# Reshaping an antibody interface against a DUF2255 family protein

The target was a DUF2255 family protein from a Chloroflexota bacterium, possibly a single domain of it.

Target sequence: MARETTLQRLRSSREVNITVKGRRSGRDISLPVWFVLDEGRSSLWLLPIRGSRSPWFRNLEADPQVRLEVGGESLSARASVQRDPAVVQDIVERFKARYTAREFERYYSGVDVAIEVPLSHGG

The starting binder was an antibody Fv, made of heavy-chain (HC) and light-chain (LC) variable domains: VH: EVQLVESGGGLVQPGGSLRLSCAASGFNLEYYEIHWVRQAPGKGLEWVAYIFVQAGKSSYADSVKGRFTISADTSKNTAYLQMNSLRAEDTAVYYCARGKGFGGAYGGYGLGYWGQGTLVTVSS VL: DIQMTQSPSSLSASVGDRVTITCRASQSIGNYLAWYQQKPGKAPKLLIYSASSLYSGVPSRFSGSRSGTDFTLTISSLQPEDFATYYCQQSSFSDTYTFGQGTKVEIK

Backbone model:
């Protein structure tokens, strides 16, 4: 029920708020990010804007627990890092399809990792 | 609550330099565009520059390129505008403003939060 | 560079009037257009973003529209607090942010 509501909110939203733990401070770090849904895998994909050099990615590497928030709904999950260039390039193409190549190329550089966040945890 | 507070304005002679500060609170400045917009006395708004720390990007209006440098110190949650080779036409109230984060609607997300401004006067 | 041309430069109106302000972009900018209100001695306030989206807390009498490179801000029934200067801004289209020259709305 809460999971279905969260999925509905993600389908209708162009951004999601993520929270990761700061690796030095231990405090929560929250920011809005783009995402693409992968409904076949029951997951969503994130791309750090400067790849593995992005500060929030380095926090996620230290603690892969991430909270997603959209439309008043939230979900916590353990993210996984994908470094295979073929996988990363596939996710980049999905982002370009969703957000346009122009907007993607305006801000993204050095994208060398993709982050998968499961939306369905053994449940 | 989101707040932006400018400081560092004052009187300076032509050819001089000045550094403005924009202290942000209520949000992490790293994840939003931070803009400087100026308004000469009795005139309209003129966009000056932005920085987007997360993307490693900044941009400047042609009128200030080569003379002004925008920067940020994320540990202090503060943006700066270093203004060199100042001219009389740089006299204005300087506002900092928060633009879009990485989300938001297509078609741009205007400047939703503004400081109260700091006056820079360039005069002999 | 993208130029934003506002018209009129000023207008006089009475409380209750319908007011229309126009902004033209020198080239296509899609929906990358914002409208601001500014009162003397105050910072600008965002009214409309993405050409037609109403910003949080802005009264519904304000609306924005686009036809090609022409953008319109409409105040359906002018209120005393609406006497101000209005600016359009191309926002984020070309990595720069160009304002129009402004439109002053004055009491008749």
């Amino acid at each position: 029920m809460a999971r279905e509501t969260t999925l509905q909110r993600l389908r209708s939203s162009r951004e999601v708020n993520i929270t990761v733990k700061g690796r030095r401070s231990g405090r929560d770090i929250s920011l809005p990010v783009w995402f693409v849904l992968d409904e076949g895998r029951s997951s969503l994909w994130l791309l750090p804007i400067r790849g593995s050099r992005s500060p929030w990615f380095r926090n996620l590497e230290a603690d892969p627990q991430v909270r997603l928030e959209v439309g008043g709904e939230s979900l916590s999950a353990r993210a996984s890092v994908q470094r295979d260039p073929a996988v990363v390039q596939d996710i980049v193409e999905r982002f370009k399809a969703r957000y346009t190549a122009r907007e993607f190329e305006r801000y993204y550089s050095g994208v060398d990792v993709a982050i998968e966040v499961p939306l369905s945890h053994g449940g | 609550e989101v707040q932006l507070v400018e400081s560092g304005g004052g009187l300076v002679q032509p050819g001089g330099s000045l550094r403005l500060s924009c202290a942000a609170s209520g949000f992490n400045l790293e994840y939003y565009e931070i803009h400087w917009v100026r308004q000469a006395p009795g005139k309209g708004l003129e966009w000056v520059a932005y920085i987007f720390v997360q993307a490693g990007k900044s941009s400047y209006a042609d009128s200030v390129k080569g003379r002004f440098t925008i920067s940020a110190d994320t540990s202090k949650n503060t943006a700066y505008l270093q203004m060199n080779s100042l001219r009389a036409e740089d006299t204005a109230v300087y506002y900092c403003a928060r633009g879009k984060g990485f989300g938001g609607a297509y078609g741009g997300y205007g400047l939703g939060y503004w400081g109260q401004g700091t006056l820079v006067t360039v005069s002999s | 560079d993208i130029q934003m041309t506002q018209s009129p430069s000023s207008l006089s109106a009475s409380v209750g009037d319908r007011v229309t302000i126009t902004c033209r972009a020198s080239q296509s900018i899609g929906n990358y257009l914002a409208w601001y209100q500014q009162k003397p001695g105050k910072a600008p306030k965002l009214l409309i973003y993405s050409a037609s989206s109403l910003y949080s807390g802005v009264p519904s009498r304000f609306s924005g529209s686009r036809s090609g490179t022409d953008f319109t801000l409409t105040i359906s029934s002018l209120q005393p607090e609406d006497f101000a200067t209005y600016y359009c801004q191309q926002s984020s289209f070309s990595d720069t942010y160009t304002f129009g020259q402004g439109t002053k709305v004055e009491i008749k």

The site combined a charged target helix, bearing Arg102, Glu103, Arg106 and Tyr107, with a hydrophobic patch formed by loop residues Trp34, Ile49 and Tyr108. Ile29 and Leu31 lay on a neighbouring strand.

Numbering is sequential along each chain, and antibody residues always carry HC or LC. Every structure and outcome here was computed, and no affinity was measured. Each variant was built on and compared with the incumbent, the best design so far.

## HC p.Val53Leu and LC p.Asp95Ser

This pair weakened predicted binding. HC Val53 in CDR-H2 had only grazed target Arg50, as LC Asp95 in CDR-L3 had grazed Arg106. Removing a negative charge near arginine may have hurt, but the variant had no reliable pose to inspect.

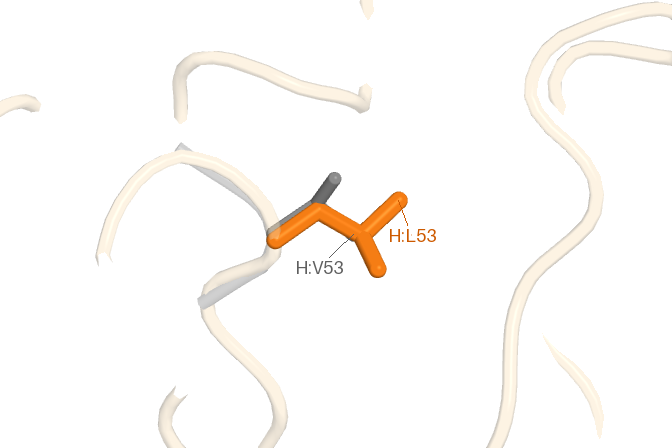
HC p.Val53Leu, with the old side chain gray and the new orange; target residues, blue in these close-ups, are too distant to appear here. These views use one predicted model apiece and draw its polar contacts as dashes; the description keeps to bonds found in a majority of the models.

## HC p.Lys57Thr, HC p.Tyr106Val and LC p.Tyr97Phe

The modelled interface deteriorated, leaving the pose uncertain. HC Lys57 had hydrogen-bonded to the backbone of target Arg106 and rested against Arg106 and Tyr107, a reach threonine probably could not match. HC Tyr106 had leaned on Arg14, while LC Tyr97 had skimmed Tyr107.

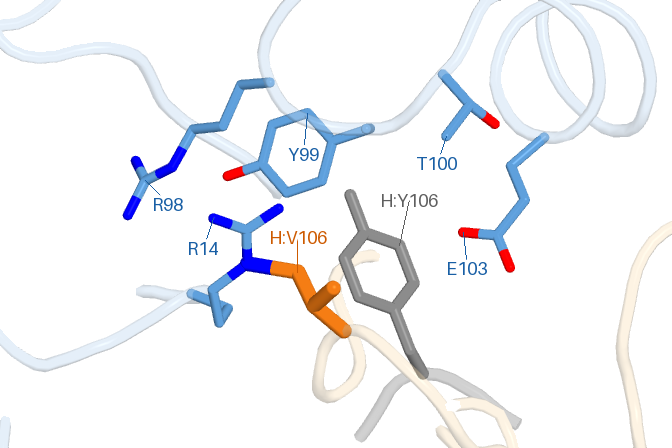
HC p.Tyr106Val near target Arg14, Thr100 and Glu103.

## HC p.Val53Pro and HC p.Phe102Leu

Predicted binding was stronger, and this variant became the incumbent. In CDR-H3, HC Leu102 kept phenylalanine's packing against target Trp34, Ile49, Tyr107 and Tyr108 and added a backbone hydrogen bond to Trp34. The smaller side chain may have let the loop settle closer.

HC Pro53 still only brushed Arg50, though it could have stiffened CDR-H2, so neither substitution earned sole credit. The gain came despite HC Lys57 leaving Tyr107 and HC Lys100 approaching the like-charged Arg106.

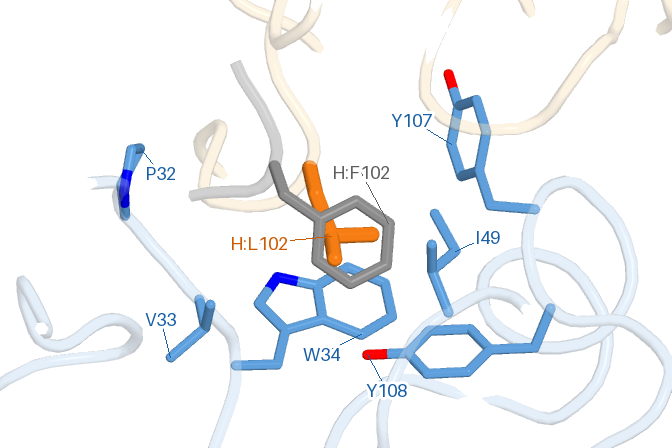
HC p.Phe102Leu among target Trp34, Ile49, Tyr107 and Tyr108.

## LC p.Ser92Thr and LC p.Asp95Asn

These CDR-L3 substitutions made predicted binding weaker. LC Ser92 had made a backbone hydrogen bond to target Arg106, whereas threonine held no steady contact. LC Asn95 stayed at the edge of Arg106, now without a complementary charge. New packing of HC Tyr32 against Pro32 apparently did not compensate.

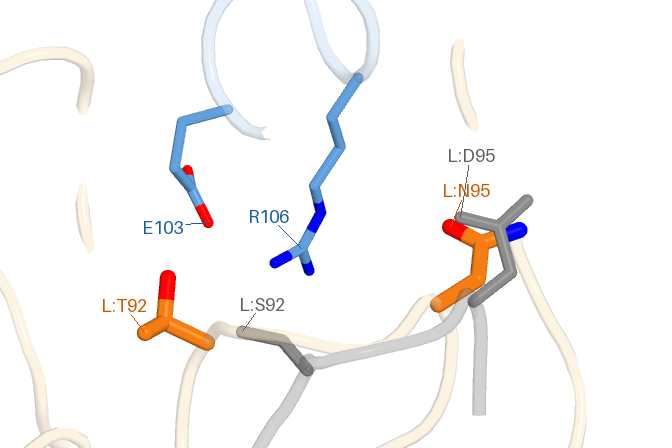
LC p.Ser92Thr and LC p.Asp95Asn beside target Glu103 and Arg106.

## HC p.Tyr50Ser, HC p.Gly103Glu and LC p.Phe93Tyr

The modelled interface deteriorated sharply, and no dependable pose emerged. HC Gly103 had sat near target Glu15 and Trp34, where glutamate could bring crowding and repulsion. The variant also removed the HC Tyr50 ring near Arg106 and added a hydroxyl to LC Phe93, which had lain against Arg102.

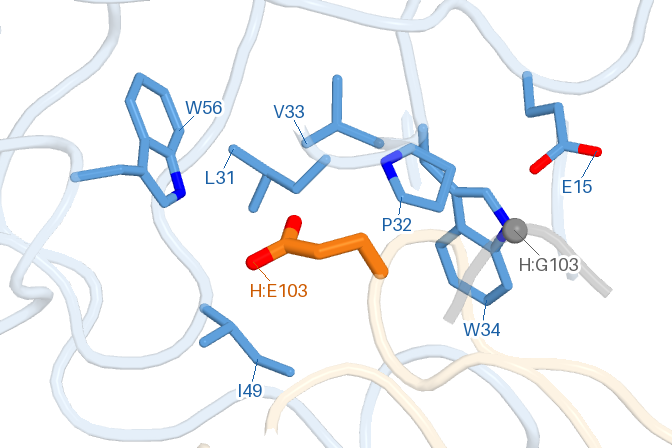
HC p.Gly103Glu laid onto the incumbent's pose, near target Glu15 and Trp34.

## HC p.Leu102Ile and LC p.Ser92Asp

Predicted binding became weaker. HC Ile102 retained leucine's hydrophobic partners and the backbone bond to target Trp34. LC Asp92 traded a backbone hydrogen bond for packing and a salt bridge with Arg106. These seemingly favorable contacts did not explain the decline.

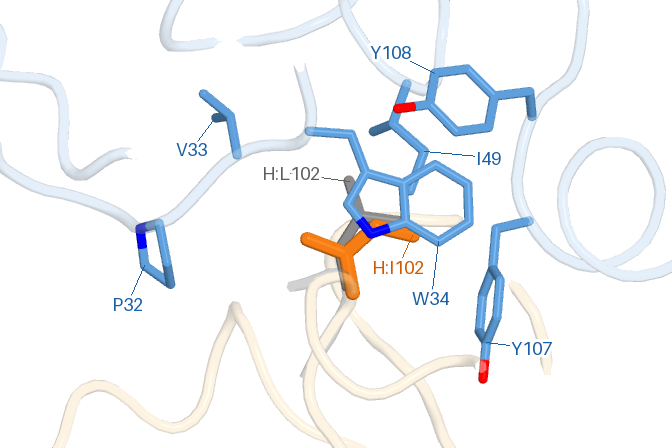
HC p.Leu102Ile among target Trp34, Ile49, Tyr107 and Tyr108.

## HC p.Lys100Leu, LC p.Phe93Ser and LC p.Tyr97Lys

Together these left predicted binding far weaker, without a trustworthy pose. HC Lys100 had formed a salt bridge with target Glu103, which leucine could not do. Serine removed the LC Phe93 ring from Arg102, and lysine put a positive charge where LC Tyr97 had hydrogen-bonded to Arg106. Any of these could have loosened the hold on the helix.

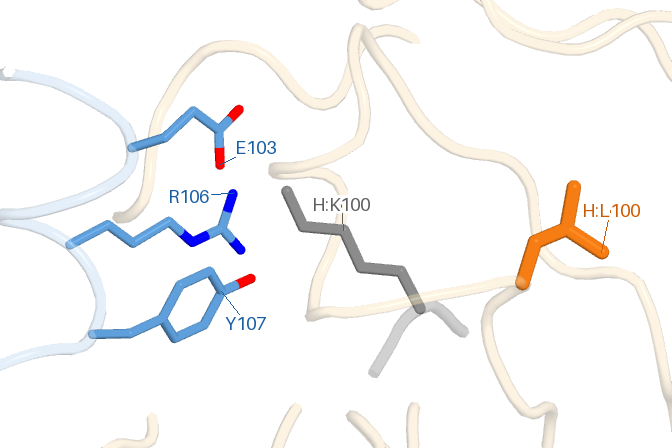
HC p.Lys100Leu laid onto the incumbent's pose, near target Glu103, Arg106 and Tyr107.

## HC p.Tyr31Asn and HC p.Phe52Tyr

A large deterioration of the modelled interface followed. HC Tyr31 in CDR-H1 had covered target Leu31, and HC Phe52 had rested against Tyr107. Asparagine offers less nonpolar surface, and a tyrosine hydroxyl needs room and a partner, but the pose was too uncertain to test either explanation.

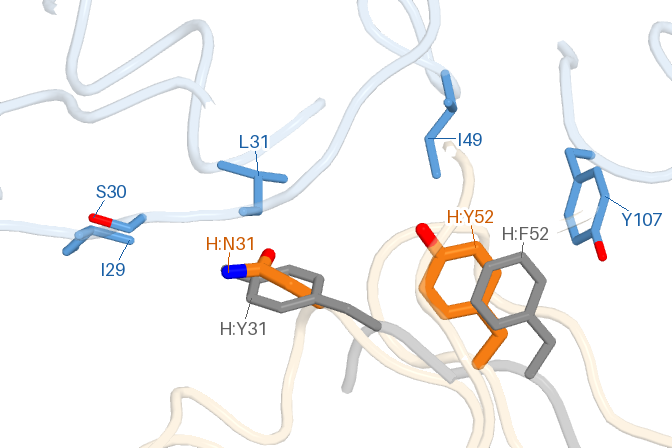
HC p.Tyr31Asn and HC p.Phe52Tyr near target Leu31, Ile49 and Tyr107.

## HC p.Glu33Ser, HC p.Ala55Phe and HC p.Gly56Asp

Predicted binding was much weaker, with no settled pose. HC Glu33 had linked the helix to CDR-H1 through a salt bridge with target Arg106 and a hydrogen bond to Tyr107, and serine lacked both its charge and its reach. Phenylalanine may also have crowded the spot where HC Ala55 touched Tyr107 and made a backbone bond to Arg50. HC Gly56 had only skirted Arg50.

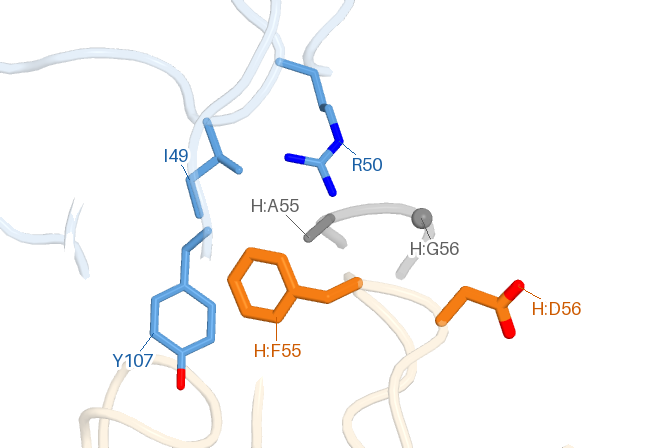
HC p.Ala55Phe and HC p.Gly56Asp near target Ile49, Arg50 and Tyr107.

## HC p.Lys100Leu and LC p.Ser92Ala

With this pair, the modelled interface deteriorated. HC Leu100 made no lasting contact, giving up lysine's salt bridge to target Glu103 and its packing on Tyr107. The backbone bond at LC position 92 moved from Arg106 to Arg102. Although neighbours gained contacts along the helix, HC Leu102 slipped away from Tyr107 and Tyr108, which may have outweighed them.

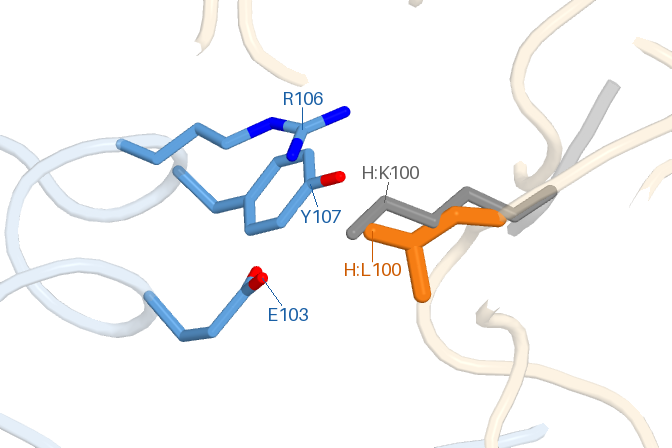
HC p.Lys100Leu beside target Glu103, Arg106 and Tyr107.

## HC p.Tyr31Asp, HC p.Lys100Leu and LC p.Tyr32Arg

Here predicted binding was markedly weaker, and the antibody could not be placed reliably. Aspartate put a charge where HC Tyr31 had met hydrophobic target Leu31. Both HC Lys100 and LC Tyr32 had bonded to Glu103. Arginine might in principle pair with that glutamate, but risked repulsion from nearby Arg106.

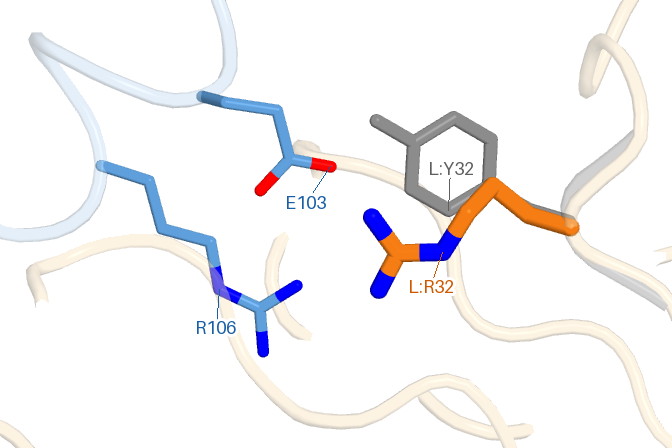
LC p.Tyr32Arg laid onto the incumbent's pose, near target Glu103 and Arg106.

## HC p.Phe52Leu, LC p.Tyr32Ile and LC p.Phe93Ile

Exchanging these aromatics for aliphatic residues made the modelled interface deteriorate severely. HC Phe52 had met target Tyr107, LC Phe93 had met Arg102, and LC Tyr32 had hydrogen-bonded to Glu103. No convincing pose remained, suggesting that hydrophobicity alone could not replace the flat rings or the hydroxyl.

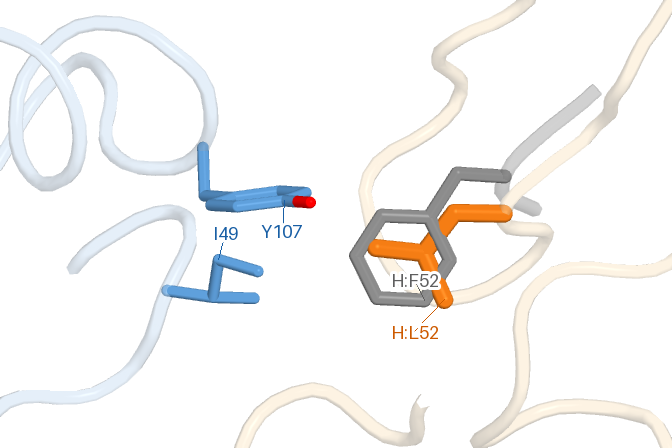
HC p.Phe52Leu near target Ile49 and Tyr107.

## HC p.Tyr31Phe, HC p.Ala55Gln and HC p.Leu102Trp

Far weaker predicted binding resulted, with an unresolved pose. Tryptophan may have been too large for the space HC Leu102 filled between target Trp34, Ile49, Tyr107 and Tyr108. Glutamine also enlarged HC Ala55 beside Tyr107, while phenylalanine preserved the ring that had faced Leu31.

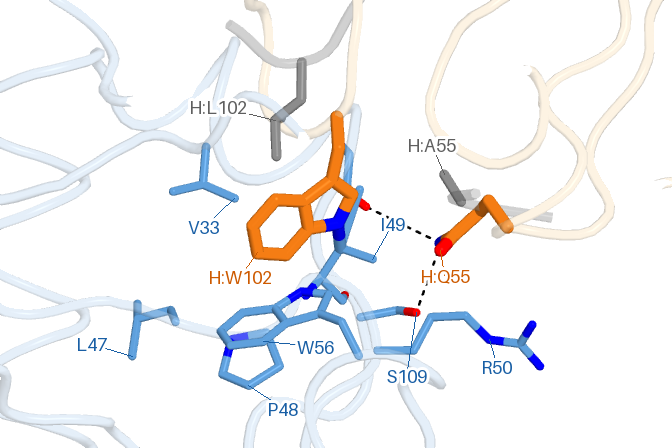
HC p.Leu102Trp and HC p.Ala55Gln near target Ile49, Arg50 and Tyr107.

## HC p.Leu102Trp and HC p.Gly103Glu

The modelled interface deteriorated greatly and yielded no credible pose. These adjacent substitutions enlarged CDR-H3 where it had met target Trp34 and Ile49, and added negative charge near Glu15. Crowding was plausible, although neither substitution was tested alone.

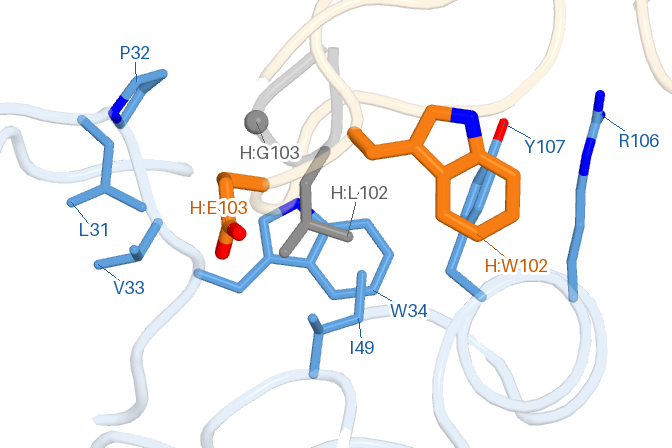
HC p.Leu102Trp and HC p.Gly103Glu laid onto the incumbent's pose, near target Trp34, Ile49 and Tyr107.

## HC p.Gly56Leu, HC p.Gly104Asp and HC p.Tyr106Thr

The modelled interface improved greatly, making this variant the incumbent. HC Leu56 packed against target Arg50, which glycine had hardly reached; arginine's hydrocarbon stem can suit a nonpolar partner. HC Asp104 remained marginal to Glu15, and HC Thr106 gave up tyrosine's contacts with Arg14 and Thr100.

Elsewhere, HC Tyr31 gained packing against Pro32, HC Glu33 against Tyr107 and HC Tyr50 against Arg106, while HC Ala55 left Tyr107. HC Lys100 lost its Glu103 salt bridge but also escaped the like charge of Arg106. The antibody seemed to have reseated, with no single substitution demonstrably responsible.

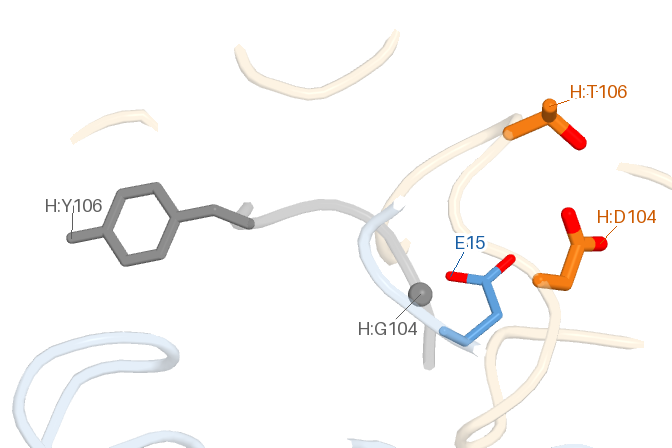
HC p.Tyr106Thr and HC p.Gly104Asp near target Glu15, with the old binder laid onto the new pose.

## HC p.Asp104Gly and LC p.Ser94Gly

Introducing these glycines weakened predicted binding. HC position 104 stayed peripheral to target Glu15, and LC Gly94 gained a backbone bond to Arg106 that serine had lacked. However, HC Tyr50 lost its packing on Arg106, HC Lys57 its bond to the Glu105 backbone, and HC Tyr109 its bond to Glu103. More flexible loops may have supported these neighbours less well.

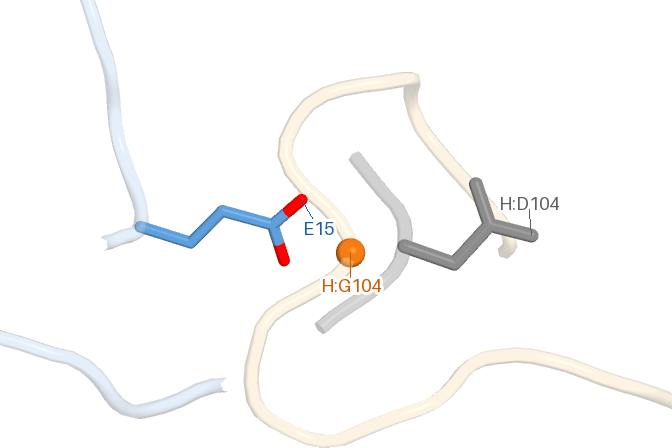
HC p.Asp104Gly near target Glu15.

## HC p.Leu102Tyr and HC p.Tyr109Trp

Predicted binding was far weaker. HC Tyr102 reached target Pro32 and Val33 and hydrogen-bonded to Tyr108, Trp34 and the Leu47 backbone, but left Tyr107. HC Trp109 held no steady contact, whereas tyrosine had bonded to Glu103 and packed against Glu103 and Tyr107.

HC Lys100 regained its salt bridge, but HC Tyr31, HC Tyr50 and HC Lys57 lost contacts, and HC Asp104 approached the like-charged Glu15. The new bonds apparently came at the expense of the wider fit.

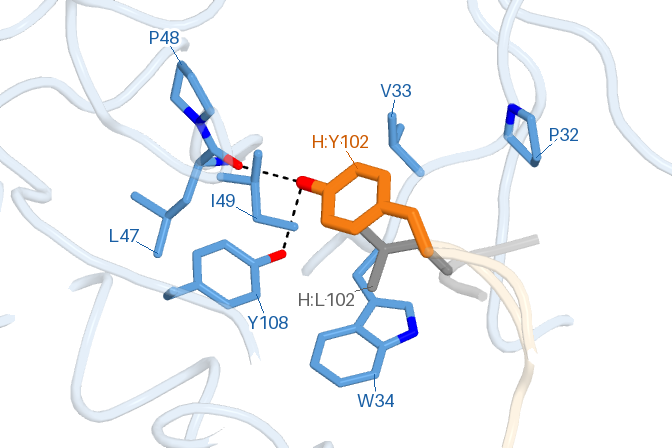
HC p.Leu102Tyr among target Pro32, Val33, Trp34, Leu47, Ile49 and Tyr108.

## The resulting design

The best design carried HC p.Val53Pro, p.Gly56Leu, p.Phe102Leu, p.Gly104Asp and p.Tyr106Thr, with the LC unchanged. Its interface was confidently modelled, and its predicted binding was far stronger than the starting antibody's.

Final sequence: VH: EVQLVESGGGLVQPGGSLRLSCAASGFNLEYYEIHWVRQAPGKGLEWVAYIFPQALKSSYADSVKGRFTISADTSKNTAYLQMNSLRAEDTAVYYCARGKGLGDATGGYGLGYWGQGTLVTVSS VL: DIQMTQSPSSLSASVGDRVTITCRASQSIGNYLAWYQQKPGKAPKLLIYSASSLYSGVPSRFSGSRSGTDFTLTISSLQPEDFATYYCQQSSFSDTYTFGQGTKVEIK

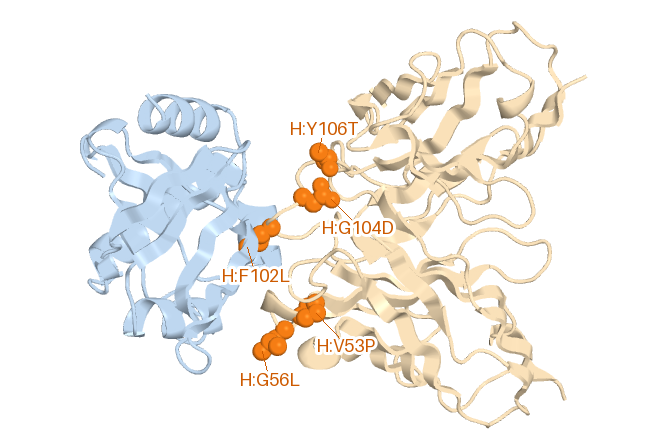
The final complex, with the target pale blue, the binder pale orange and the substituted side chains as orange spheres.

## What this target wants from a binder

The predictions favored a compact hydrophobic residue, leucine at HC position 102, amid target Trp34, Ile49, Tyr107 and Tyr108. Around it, they favored aromatic HC Tyr31 over Leu31 and Pro32, HC Phe52 against Ile49 and Tyr107, small HC Ala55 beside Ile49, and nonpolar HC Leu56 along Arg50.

On the helix, the favored design met Arg106 with acidic HC Glu33 and LC Asp95, hydrogen bonds from LC Ser92 and LC Tyr97, and packing from HC Tyr50. HC Lys57 reached the helix backbone, HC Tyr109 and LC Tyr32 bonded to Glu103, and LC Phe93 lay against Arg102.

The predictions disfavored variants with tryptophan or tyrosine at HC position 102, glutamate at HC position 103, leucine at HC position 100, or the contacting aromatics facing the helix replaced. Because substitutions always came in groups, these preferences remain inferences. An extra salt bridge or hydrogen bond did not by itself ensure stronger predicted binding.